# Antibody variants against a DUF3006 domain-containing protein

A phenylalanine projecting from one strand of the target, a DUF3006 domain-containing protein, marked the site of this antibody Fv. Around it lay leucine, valine and tryptophan side chains, bordered by acidic residues.

Target sequence: MEIKVGQYYALESTEEGSTEVNIIKILPNKPNMLDVFVCTETLYIKDGQVCDLYTNDWVKDSIQREATESEIQLFKNTREKMSDLKSYGELVSSE

Starting Fv: VH: EVQLVQSGAEVKKPGSSVKVSCKASGGTFYYSVISWVRQAPGQGLEWMGGIFLYFGRINYAQKFQGRVTITADESTSTAYMELSSLRSEDTAVYYCARIELTDDGYQPASWGQGTLVTVSS VL: NFMLTQPHSVSESPGKTVTISCTRSSGKIKHYLVYWYQQRPGSAPTTVIYRNDKRPSGVPDRFSGSIDSSSNSASLTISGLKTEDEADYYCQSLRIDFVYSVFGGGTKLTVL

Structure prediction before any mutation:
């Protein structure tokens, strides 16, 4: 699967009956970043509940699939809500 | 070539703790996952936990949660595993293993020589 | 709470081919990396396959790894068996950035 800046992907895991989903938006690489890593903005979901939206690096090989349209919409809605609270920096604002 | 050198064998009493060290040479310690794996006599390999400094992440197998502590010192390229409340069933060889990430991706795992910990009754 | 199931033992004659399976009980095996290790008595494990199907430098090309999504399993295949291949073999399924791993129970290979 080819990973593209600005596109949305997902990583899932289930352990001990708890499901974690990370919906990620790909950011441009940092200077001198190893190619095995990718910069993202990550929406963390645990057992169906949005827990956090934050910048995070991932290993490219850990990315499992493209995000669904509903997952992308959830990401965008969460970012908009966080921007209204002025408690979280957005990717666009960190340029 | 990557090498991992572990601390020497230990004999411990039940209820005590042991701390095993694993010094890495070669490669980049910061971009390495260090895992601790044990093997009781005549038994298979059992993952205990690991540390990955790049992500600032430590994780433990559920069986050992609450008894194991994994740390690392980047300045000396050394990882540590401490197992507390030792029991006779903790008698095993304890290995550290390393998977480094480079521009070429994940590397083969390198293994330490193993550390025998004997918990005598 | 998943398991990696390997056969307890396999045996085959020199020159023949053996395949050791490693089946994941839950979750999709293709979403994890698979490593294979050889361990001789009294020695630390050594890597014979990494990243599902790659050989480290110095490992003979008669060792190969594969993933089968339909059976949710990984396989280690050793062709042209030699007596020196007699060892225990372990699979490992892992996610590096989560620092998460599990080992299969191990397979004793006997070369008759």
């Amino acid at each position: 699967m080819e990973i593209k800046v600005g596109q949305y992907y997902a990583l899932e895991s289930t352990e001990e009956g708890s499901t974690e989903v990370n919906i990620i938006k790909i950011l441009p690489n940092k200077p001198n970043m190893l190619d095995v890593f990718v910069c993202t903005e990550t929406l963390y979901i645990k057992d169906g509940q949005v827990c956090d939206l934050y910048t995070n690096d991932w290993v490219k090989d850990s990315i499992q699939r493209e995000a669904t349209e509903s997952e992308i919409q959830l990401f965008k809605n969460t970012r908009e809500k966080m921007s209204d609270l002025k408690s979280y920096g957005e990717l666009v604002s960190s340029e | 070539e990557v090498q991992l050198v572990q601390s020497g064998a230990e004999v411990k009493k039940p209820g005590s703790s042991v701390k095993v060290s694993c010094k890495a040479s070669g490669g980049t310690f910061y971009y390495s996952v260090i895992s601790w794996v044990r093997q009781a006599p005549g038994q298979g390999l059992e993952w205990m936990g690991g540390i990955f400094l790049y992500f600032g992440r430590i994780n433990y197998a559920q069986k050992f949660q609450g008894r194991v502590t994994i740390t690392a010192d980047e300045s000396t390229s050394t990882a540590y595993m401490e197992l507390s409340s030792l029991r006779s069933e903790d008698t095993a060889v304890y290995y550290c293993a390393r998977i480094e990430l480079t521009d070429d991706g994940y590397q083969p795992a390198s293994w330490g020589q193993g550390t025998l910990v004997t918990v005598s009754s | 709470n998943f398991m990696l199931t390997q056969p307890h033992s396999v045996s085959e004659s020199p020159g023949k081919t053996v395949t050791i399976s490693c089946t994941r009980s839950s979750g999709k095996i293709k979403h994890y990396l698979v490593y294979w290790y050889q361990q001789r008595p009294g020695s630390a494990p050594t890597t014979v396959i990494y990243r599902n199907d790659k050989r480290p430098s110095g490992v003979p090309d008669r060792f190969s790894g594969s993933i089968d999504s339909s059976s949710n399993s990984a396989s280690l295949t050793i062709s042209g068996l030699k007596t020196e291949d007699e060892a225990d073999y372990y699979c490992q399924s892992l996610r590096i950035d989560f620092v998460y791993s599990v080992f299969g129970g191990g397979t004793k290979l006997t070369v008759l």

Nothing here was measured: the complexes were computed, and each mutation's effect on binding was estimated from those models. Numbering runs sequentially along each chain.

In the starting model, that phenylalanine, target F37, was surrounded by heavy-chain Y31, F52, Y54, F55 and L101. Light-chain D97 and F98 lay against target W58, and light-chain R51 formed a salt bridge with target D61. Each variant was built on, and compared with, the best design so far, called the parent.

## 1. Light-chain R95N

Light-chain R95N was expected to help, and the variant became the parent. The CDR-L3 arginine had only grazed target L11, E12, S62 and Q64, and asparagine made no consistent contact. Removing a long side chain that was doing little in this setting may have eased the fit.

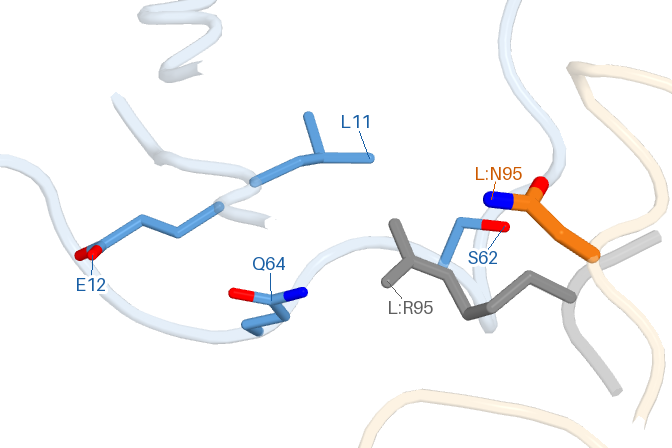
Light-chain R95N, with the old side chain gray, the new one orange and target L11, E12, S62 and Q64 blue. Only one of the repeated predictions is pictured each time, with dashes for its possible hydrogen bonds; the text follows the consensus of the predictions, so the two can differ.

## 2. Heavy-chain Y54F+F55L

Heavy-chain Y54F+F55L was expected to hurt badly. In the parent's CDR-H2, Y54 rested on target F37 and hydrogen-bonded to target D57, while F55 spanned target F37, D57, W58 and V59. The variant could not be placed reliably on the target. The missing hydroxyl, the missing ring or both could have been responsible.

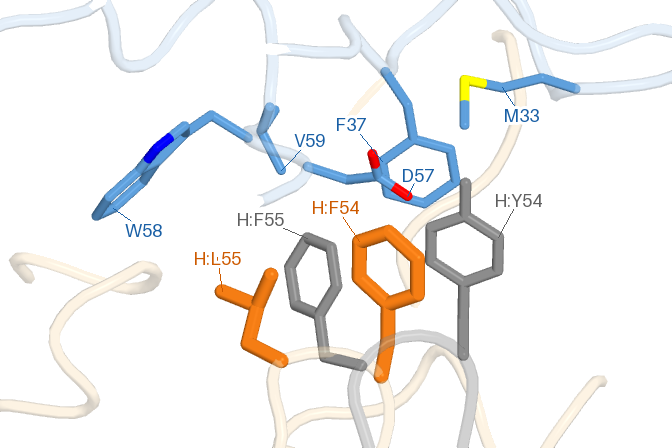
Heavy-chain Y54F+F55L beside target M33, F37, D57, W58 and V59.

## 3. Heavy-chain L101E

By prediction, heavy-chain L101E hurt severely. This CDR-H3 leucine had nestled against target V36, F37 and V59, and with glutamate no dependable model of the complex emerged. A carboxylate there would probably have to shed water with no polar partner to compensate.

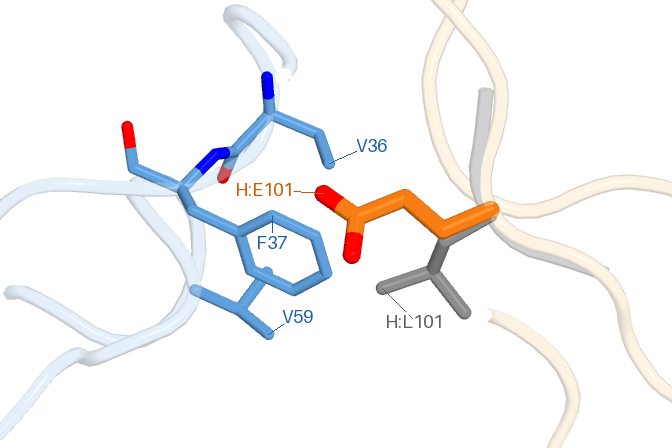
Heavy-chain L101E laid onto the parent's pose, with target V36, F37 and V59.

## 4. Light-chain H31Y

Light-chain H31Y was expected to hurt, so the parent stayed. The CDR-L1 histidine had both touched and hydrogen-bonded to target Q64, whereas tyrosine only leaned on it. The larger ring, with its polar group farther out, perhaps matched the glutamine less well.

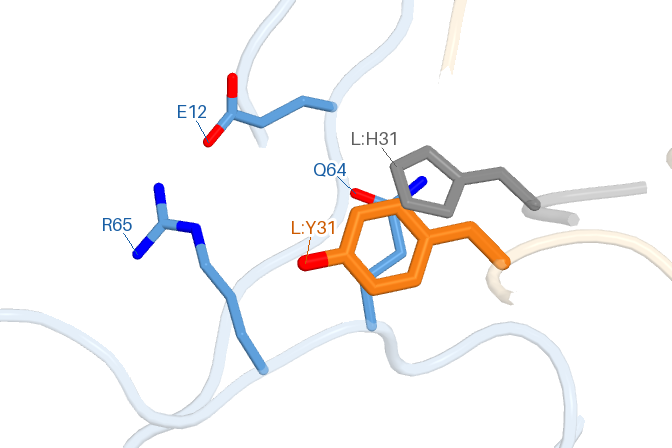
Light-chain H31Y near target E12, Q64 and R65.

## 5. Heavy-chain Y106M + light-chain Y32S

Together, heavy-chain Y106M + light-chain Y32S were expected to hurt. The CDR-H3 tyrosine had covered target V59 and D61; methionine reached only D61, adding a backbone hydrogen bond. The light-chain serine lost the faint contact its predecessor had with target S13 and E15.

Light-chain D97 also let go of target W58 and V59, although light-chain F98 and H31 gained contacts with target V59 and Q64, respectively. That rearrangement may have been costly, but neither mutation could be singled out.

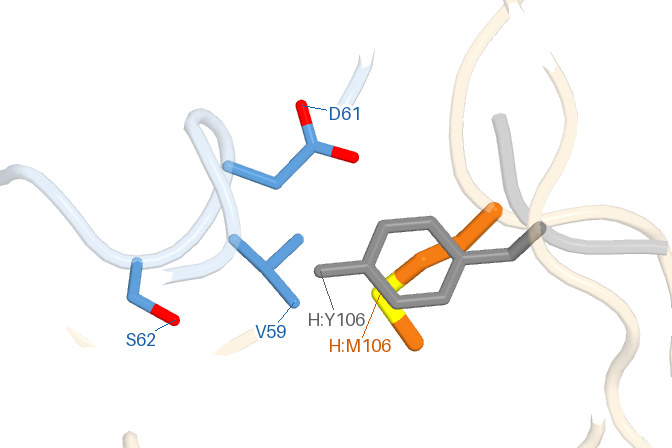
Heavy-chain Y106M with target V59, D61 and S62.

## 6. Light-chain F98K

Light-chain F98K was expected to help and was carried forward. The CDR-L3 phenylalanine had lain on target W58, but lysine instead formed salt bridges with target E15 and E20. Light-chain Y32 now met target S13 and hydrogen-bonded to the target T14 backbone, and light-chain N95 bonded to target E15. A flexible cation within reach of these glutamates was apparently worth more than the aromatic contact it replaced.

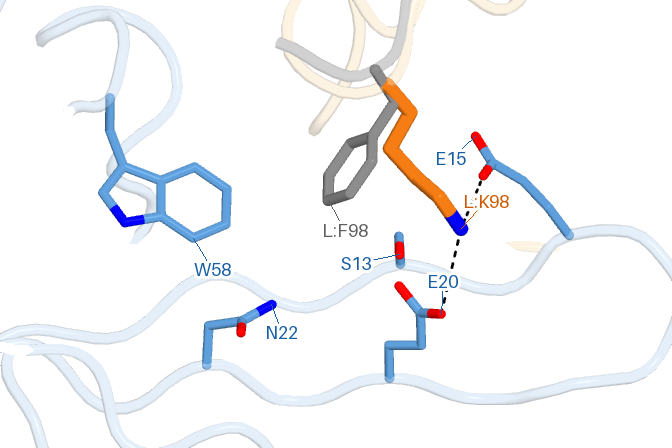
Light-chain F98K among target S13, E15, E20, N22 and W58.

## 7. Heavy-chain Y31R + light-chain R51N

Heavy-chain Y31R + light-chain R51N was expected to hurt a great deal. In CDR-H1, arginine still touched target L34 and F37, although a charged group is a poor substitute for a ring on such a greasy surface. In CDR-L2, the short, neutral asparagine lost the salt bridge to target D61. Either change could have accounted for the result.

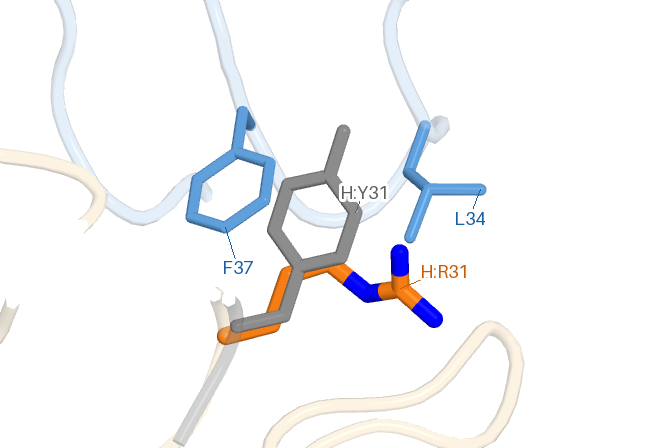
Heavy-chain Y31R against target L34 and F37.

## 8. Heavy-chain Y31L + light-chain H31T

The models had heavy-chain Y31L + light-chain H31T hurting sharply. Leucine stayed on target L34 and F37, and threonine stayed on target Q64, its hydrogen bond now involving backbone. Farther away, heavy-chain F52 slid from target F37 to V59, while heavy-chain D103 and light-chain D97 lost their bonds to the target backbone at D35 and V59, respectively. The smaller side chains may have kept their partners only by shifting the wider interface.

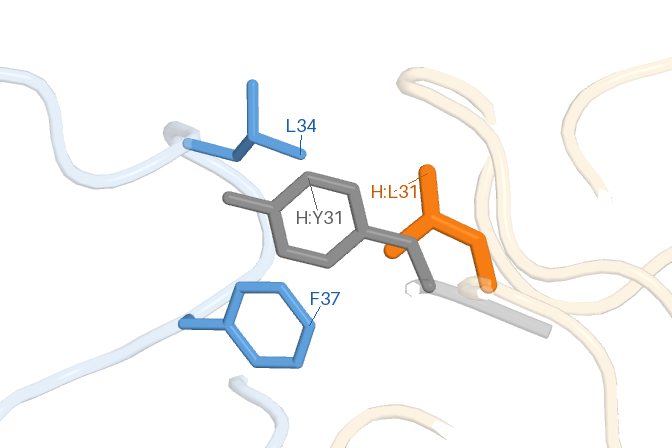
Heavy-chain Y31L against target L34 and F37.

## 9. Heavy-chain Y54R

On its own, heavy-chain Y54R was expected to hurt greatly. Arginine remained against target F37 and replaced the hydrogen bond to target D57 with a salt bridge. However, heavy-chain F52, F55 and Y106 came away from target F37, W58 and D61, respectively. The tyrosine probably supported the surrounding aromatic packing in a way that a charge pair could not.

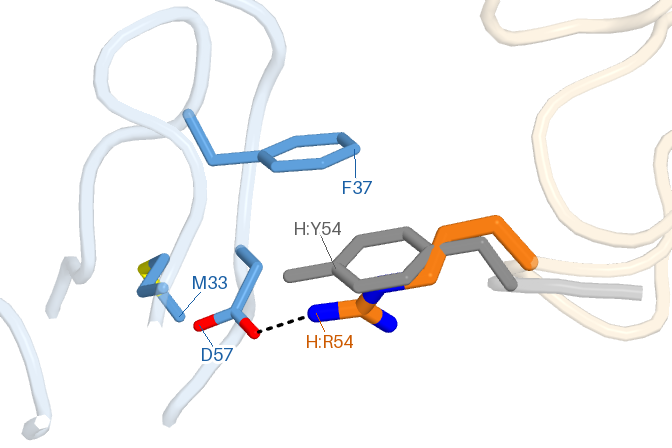
Heavy-chain Y54R with target M33, F37 and D57.

## 10. Heavy-chain G105N + light-chain D97G

Heavy-chain G105N + light-chain D97G was expected to hurt and was set aside. Heavy-chain position 105 merely brushed target V36 with either residue. The light-chain aspartate had lain on target W58 and V59 and hydrogen-bonded to the V59 backbone and S62, whereas glycine scarcely reached them.

Heavy-chain D103 and Y106 gained hydrogen bonds, but heavy-chain L101 left target V59 and CDR-L1 loosened. Losing the aspartate seemed the likelier cause, though the pair left that unproven.

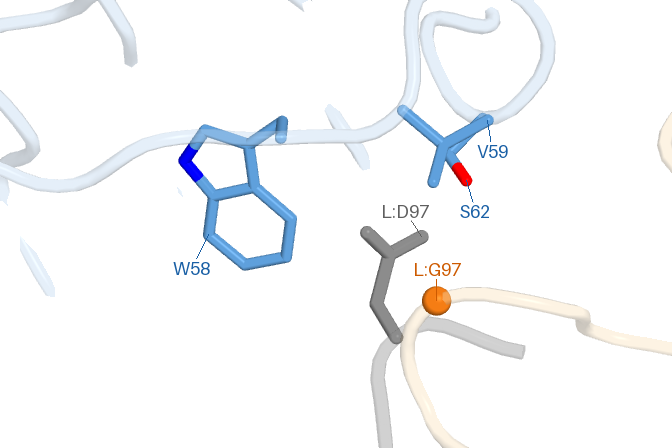
Light-chain D97G beside target W58, V59 and S62.

## 11. Light-chain K30S+N95R

Light-chain K30S+N95R was expected to help, and both mutations entered the parent. Light-chain position 30 had no lasting target contact before or after. The restored arginine traded asparagine's bond to target E15 for hydrogen bonds to the target E12 backbone and S62. Light-chain Y32 gained a bond to target E15 and light-chain K98 one to target S13, while light-chain H31 lost its bond to target Q64.

Arginine was thus engaged where it had once been nearly idle. Its changed surroundings, now including light-chain K98 and S30, may explain the contrast with variant 1, but the gain could not be assigned to arginine alone.

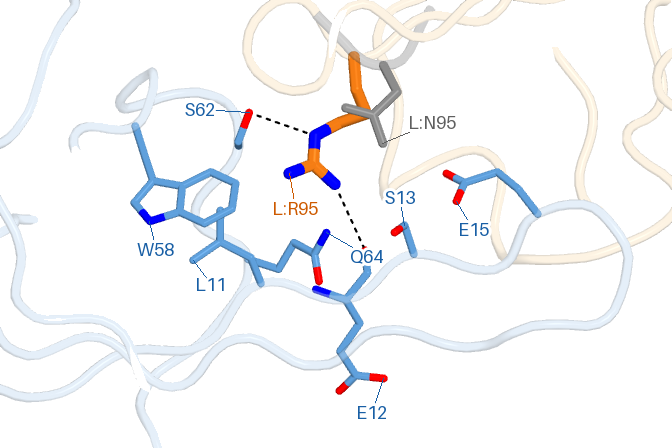
Light-chain N95R with target residues including E12, S13, E15 and S62.

## 12. Light-chain D97W

Light-chain D97W was expected to hurt severely. The aspartate had fitted closely against target W58 and V59, bonding to the V59 backbone and S62, and the tryptophan variant found no trustworthy placement. An indole cannot accept hydrogen bonds as a carboxylate does, and was probably too bulky as well.

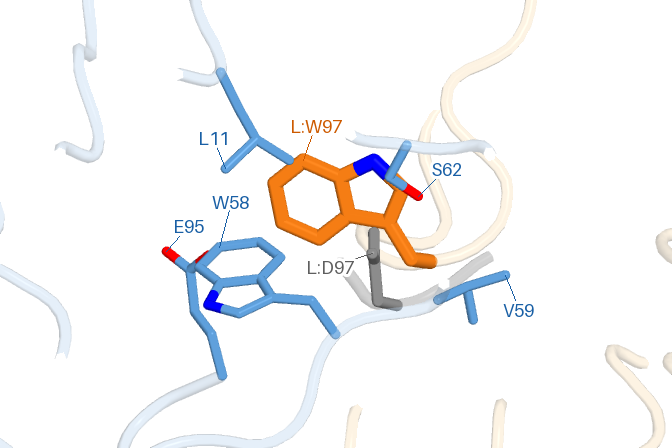
Light-chain D97W near target L11, W58, V59 and S62.

## 13. Light-chain R95D

Reversing a charge with light-chain R95D was expected to hurt. Aspartate lost the bonds to the target E12 backbone and S62. Light-chain R24 and Y32 released the target T14 backbone, and Y32 its bond to target E15, although light-chain H31 regained its bond to target Q64. Unlike the neutral asparagine of variant 1, aspartate may have been repelled by the nearby target glutamates.

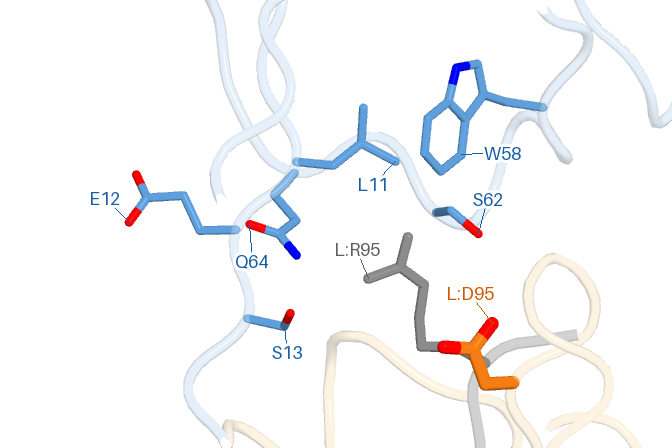
Light-chain R95D with target L11, E12, S13, W58, S62 and Q64.

## 14. Light-chain H31Q

In the predictions, light-chain H31Q hurt. Glutamine kept histidine's contacts with target E12 and Q64 and added target S13, but light-chain R95 lost its bond to the target E12 backbone. The compact imidazole may have suited the neighbouring hydrogen bonds better than a flexible amide did.

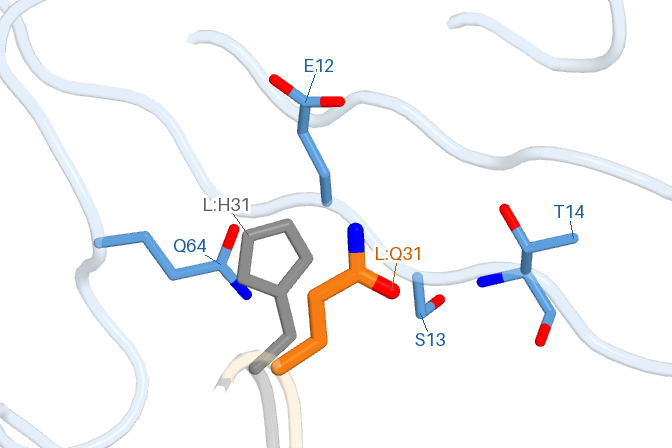
Light-chain H31Q beside target E12, S13, T14 and Q64.

## 15. Heavy-chain L101I

Heavy-chain L101I was expected to hurt badly. In this parent leucine touched target V36 and F37, while isoleucine reached only V36. Some hydrogen bonds appeared elsewhere, but light-chain R95 lost its bond to target S62 and light-chain D97 its bond to the target V59 backbone. Taken with variant 3, this suggested that shape mattered as well as hydrophobicity, since isoleucine branches closer to the backbone.

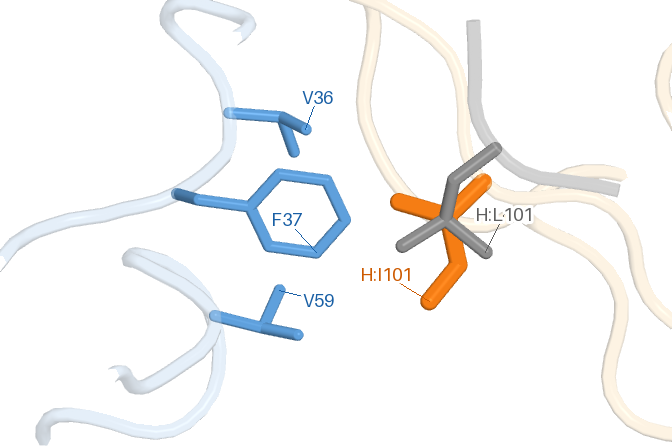
Heavy-chain L101I with target V36, F37 and V59.

## 16. Heavy-chain F52N

Heavy-chain F52N hurt greatly in the computed comparison. The CDR-H2 phenylalanine had only skimmed target F37, and asparagine had no stable partner, so direct contacts did not explain so large an effect. Light-chain Y32 lost target E15, and light-chain R95 its bond to target S62. The ring may have braced the neighbouring loops.

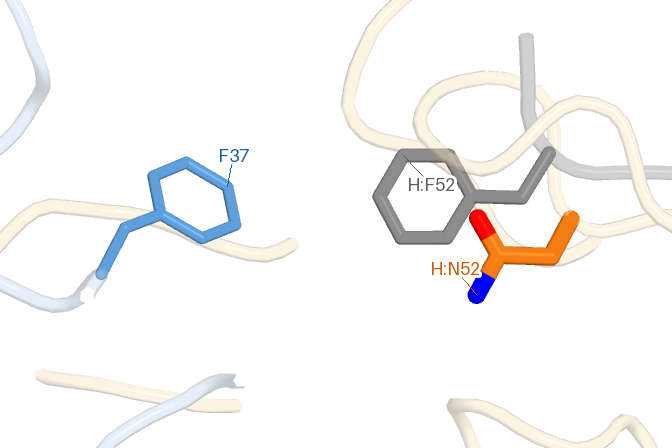
Heavy-chain F52N near target F37.

## 17. Light-chain H31I

Light-chain H31I was expected to hurt a great deal. Isoleucine kept target Q64 but lost target E12, and light-chain R24 released the target T14 backbone. A branched hydrocarbon probably suited this polar edge poorly, although the tyrosine and glutamine variants implied that a polar group alone was not enough.

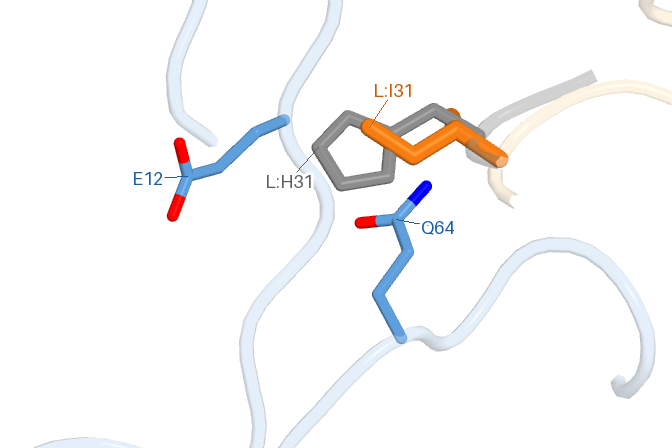
Light-chain H31I with target E12 and Q64.

## 18. Heavy-chain F55Y + light-chain S26M

The combination heavy-chain F55Y + light-chain S26M was expected to hurt severely. Tyrosine bonded to the target D57 backbone but gave up phenylalanine's packing across target F37, D57, W58 and V59. The CDR-L1 position remained marginal, brushing target E16 and G17 instead of T14.

Heavy-chain D103 gained contacts with target D35 and V36, while heavy-chain Y106 left target D61 and light-chain hydrogen bonds were reshuffled. Accommodating the hydroxyl may have displaced the ring, though that mutation was never tested alone.

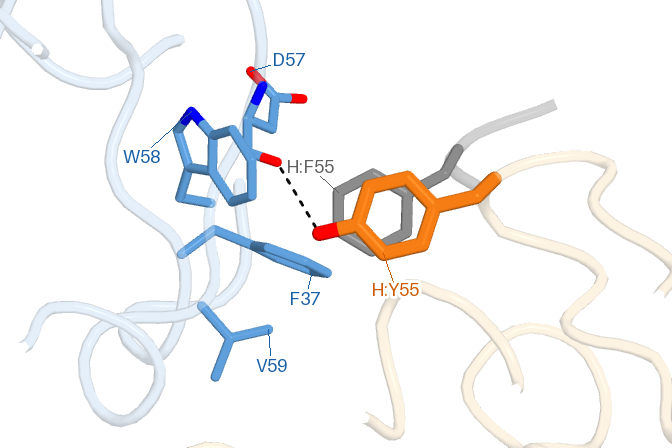
Heavy-chain F55Y beside target F37, D57, W58 and V59.

## The resulting design and the target's preferences

The best design was variant 11, with predicted binding far better than the start's and a confidently modelled interface. It differed from the start only by light-chain K30S+F98K, since light-chain position 95 had returned to arginine.

Final Fv: VH: EVQLVQSGAEVKKPGSSVKVSCKASGGTFYYSVISWVRQAPGQGLEWMGGIFLYFGRINYAQKFQGRVTITADESTSTAYMELSSLRSEDTAVYYCARIELTDDGYQPASWGQGTLVTVSS VL: NFMLTQPHSVSESPGKTVTISCTRSSGKISHYLVYWYQQRPGSAPTTVIYRNDKRPSGVPDRFSGSIDSSSNSASLTISGLKTEDEADYYCQSLRIDKVYSVFGGGTKLTVL

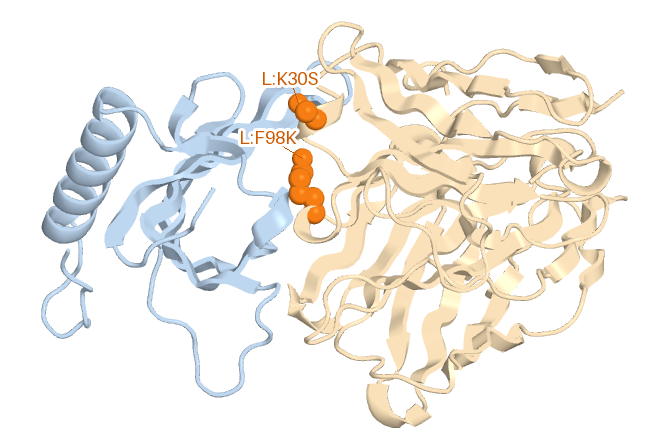
The whole final complex, with the target pale blue, the binder pale orange and side chains that differ from the start as orange spheres.

The predictions favored closely fitted hydrophobic side chains around target F37 and V59: leucine at heavy-chain 101, phenylalanine at heavy-chain 52, and tyrosine at heavy-chain 54, which also bonded to target D57. Heavy-chain Y31, F55 and Y106 looked worth keeping too, though only on the evidence of paired mutations.

Along the acidic border, they favored lysine at light-chain 98 for target E15 and E20, histidine at light-chain 31, and aspartate at light-chain 97 for the target V59 backbone and S62. Arginine suited light-chain 95 in the final setting, and probably light-chain 51, opposite target D61. They disfavored charge within the hydrophobic cluster, altered branching at heavy-chain 101, bulk at light-chain 97, an acid at light-chain 95, and new polar bonds gained at the cost of packing around target F37.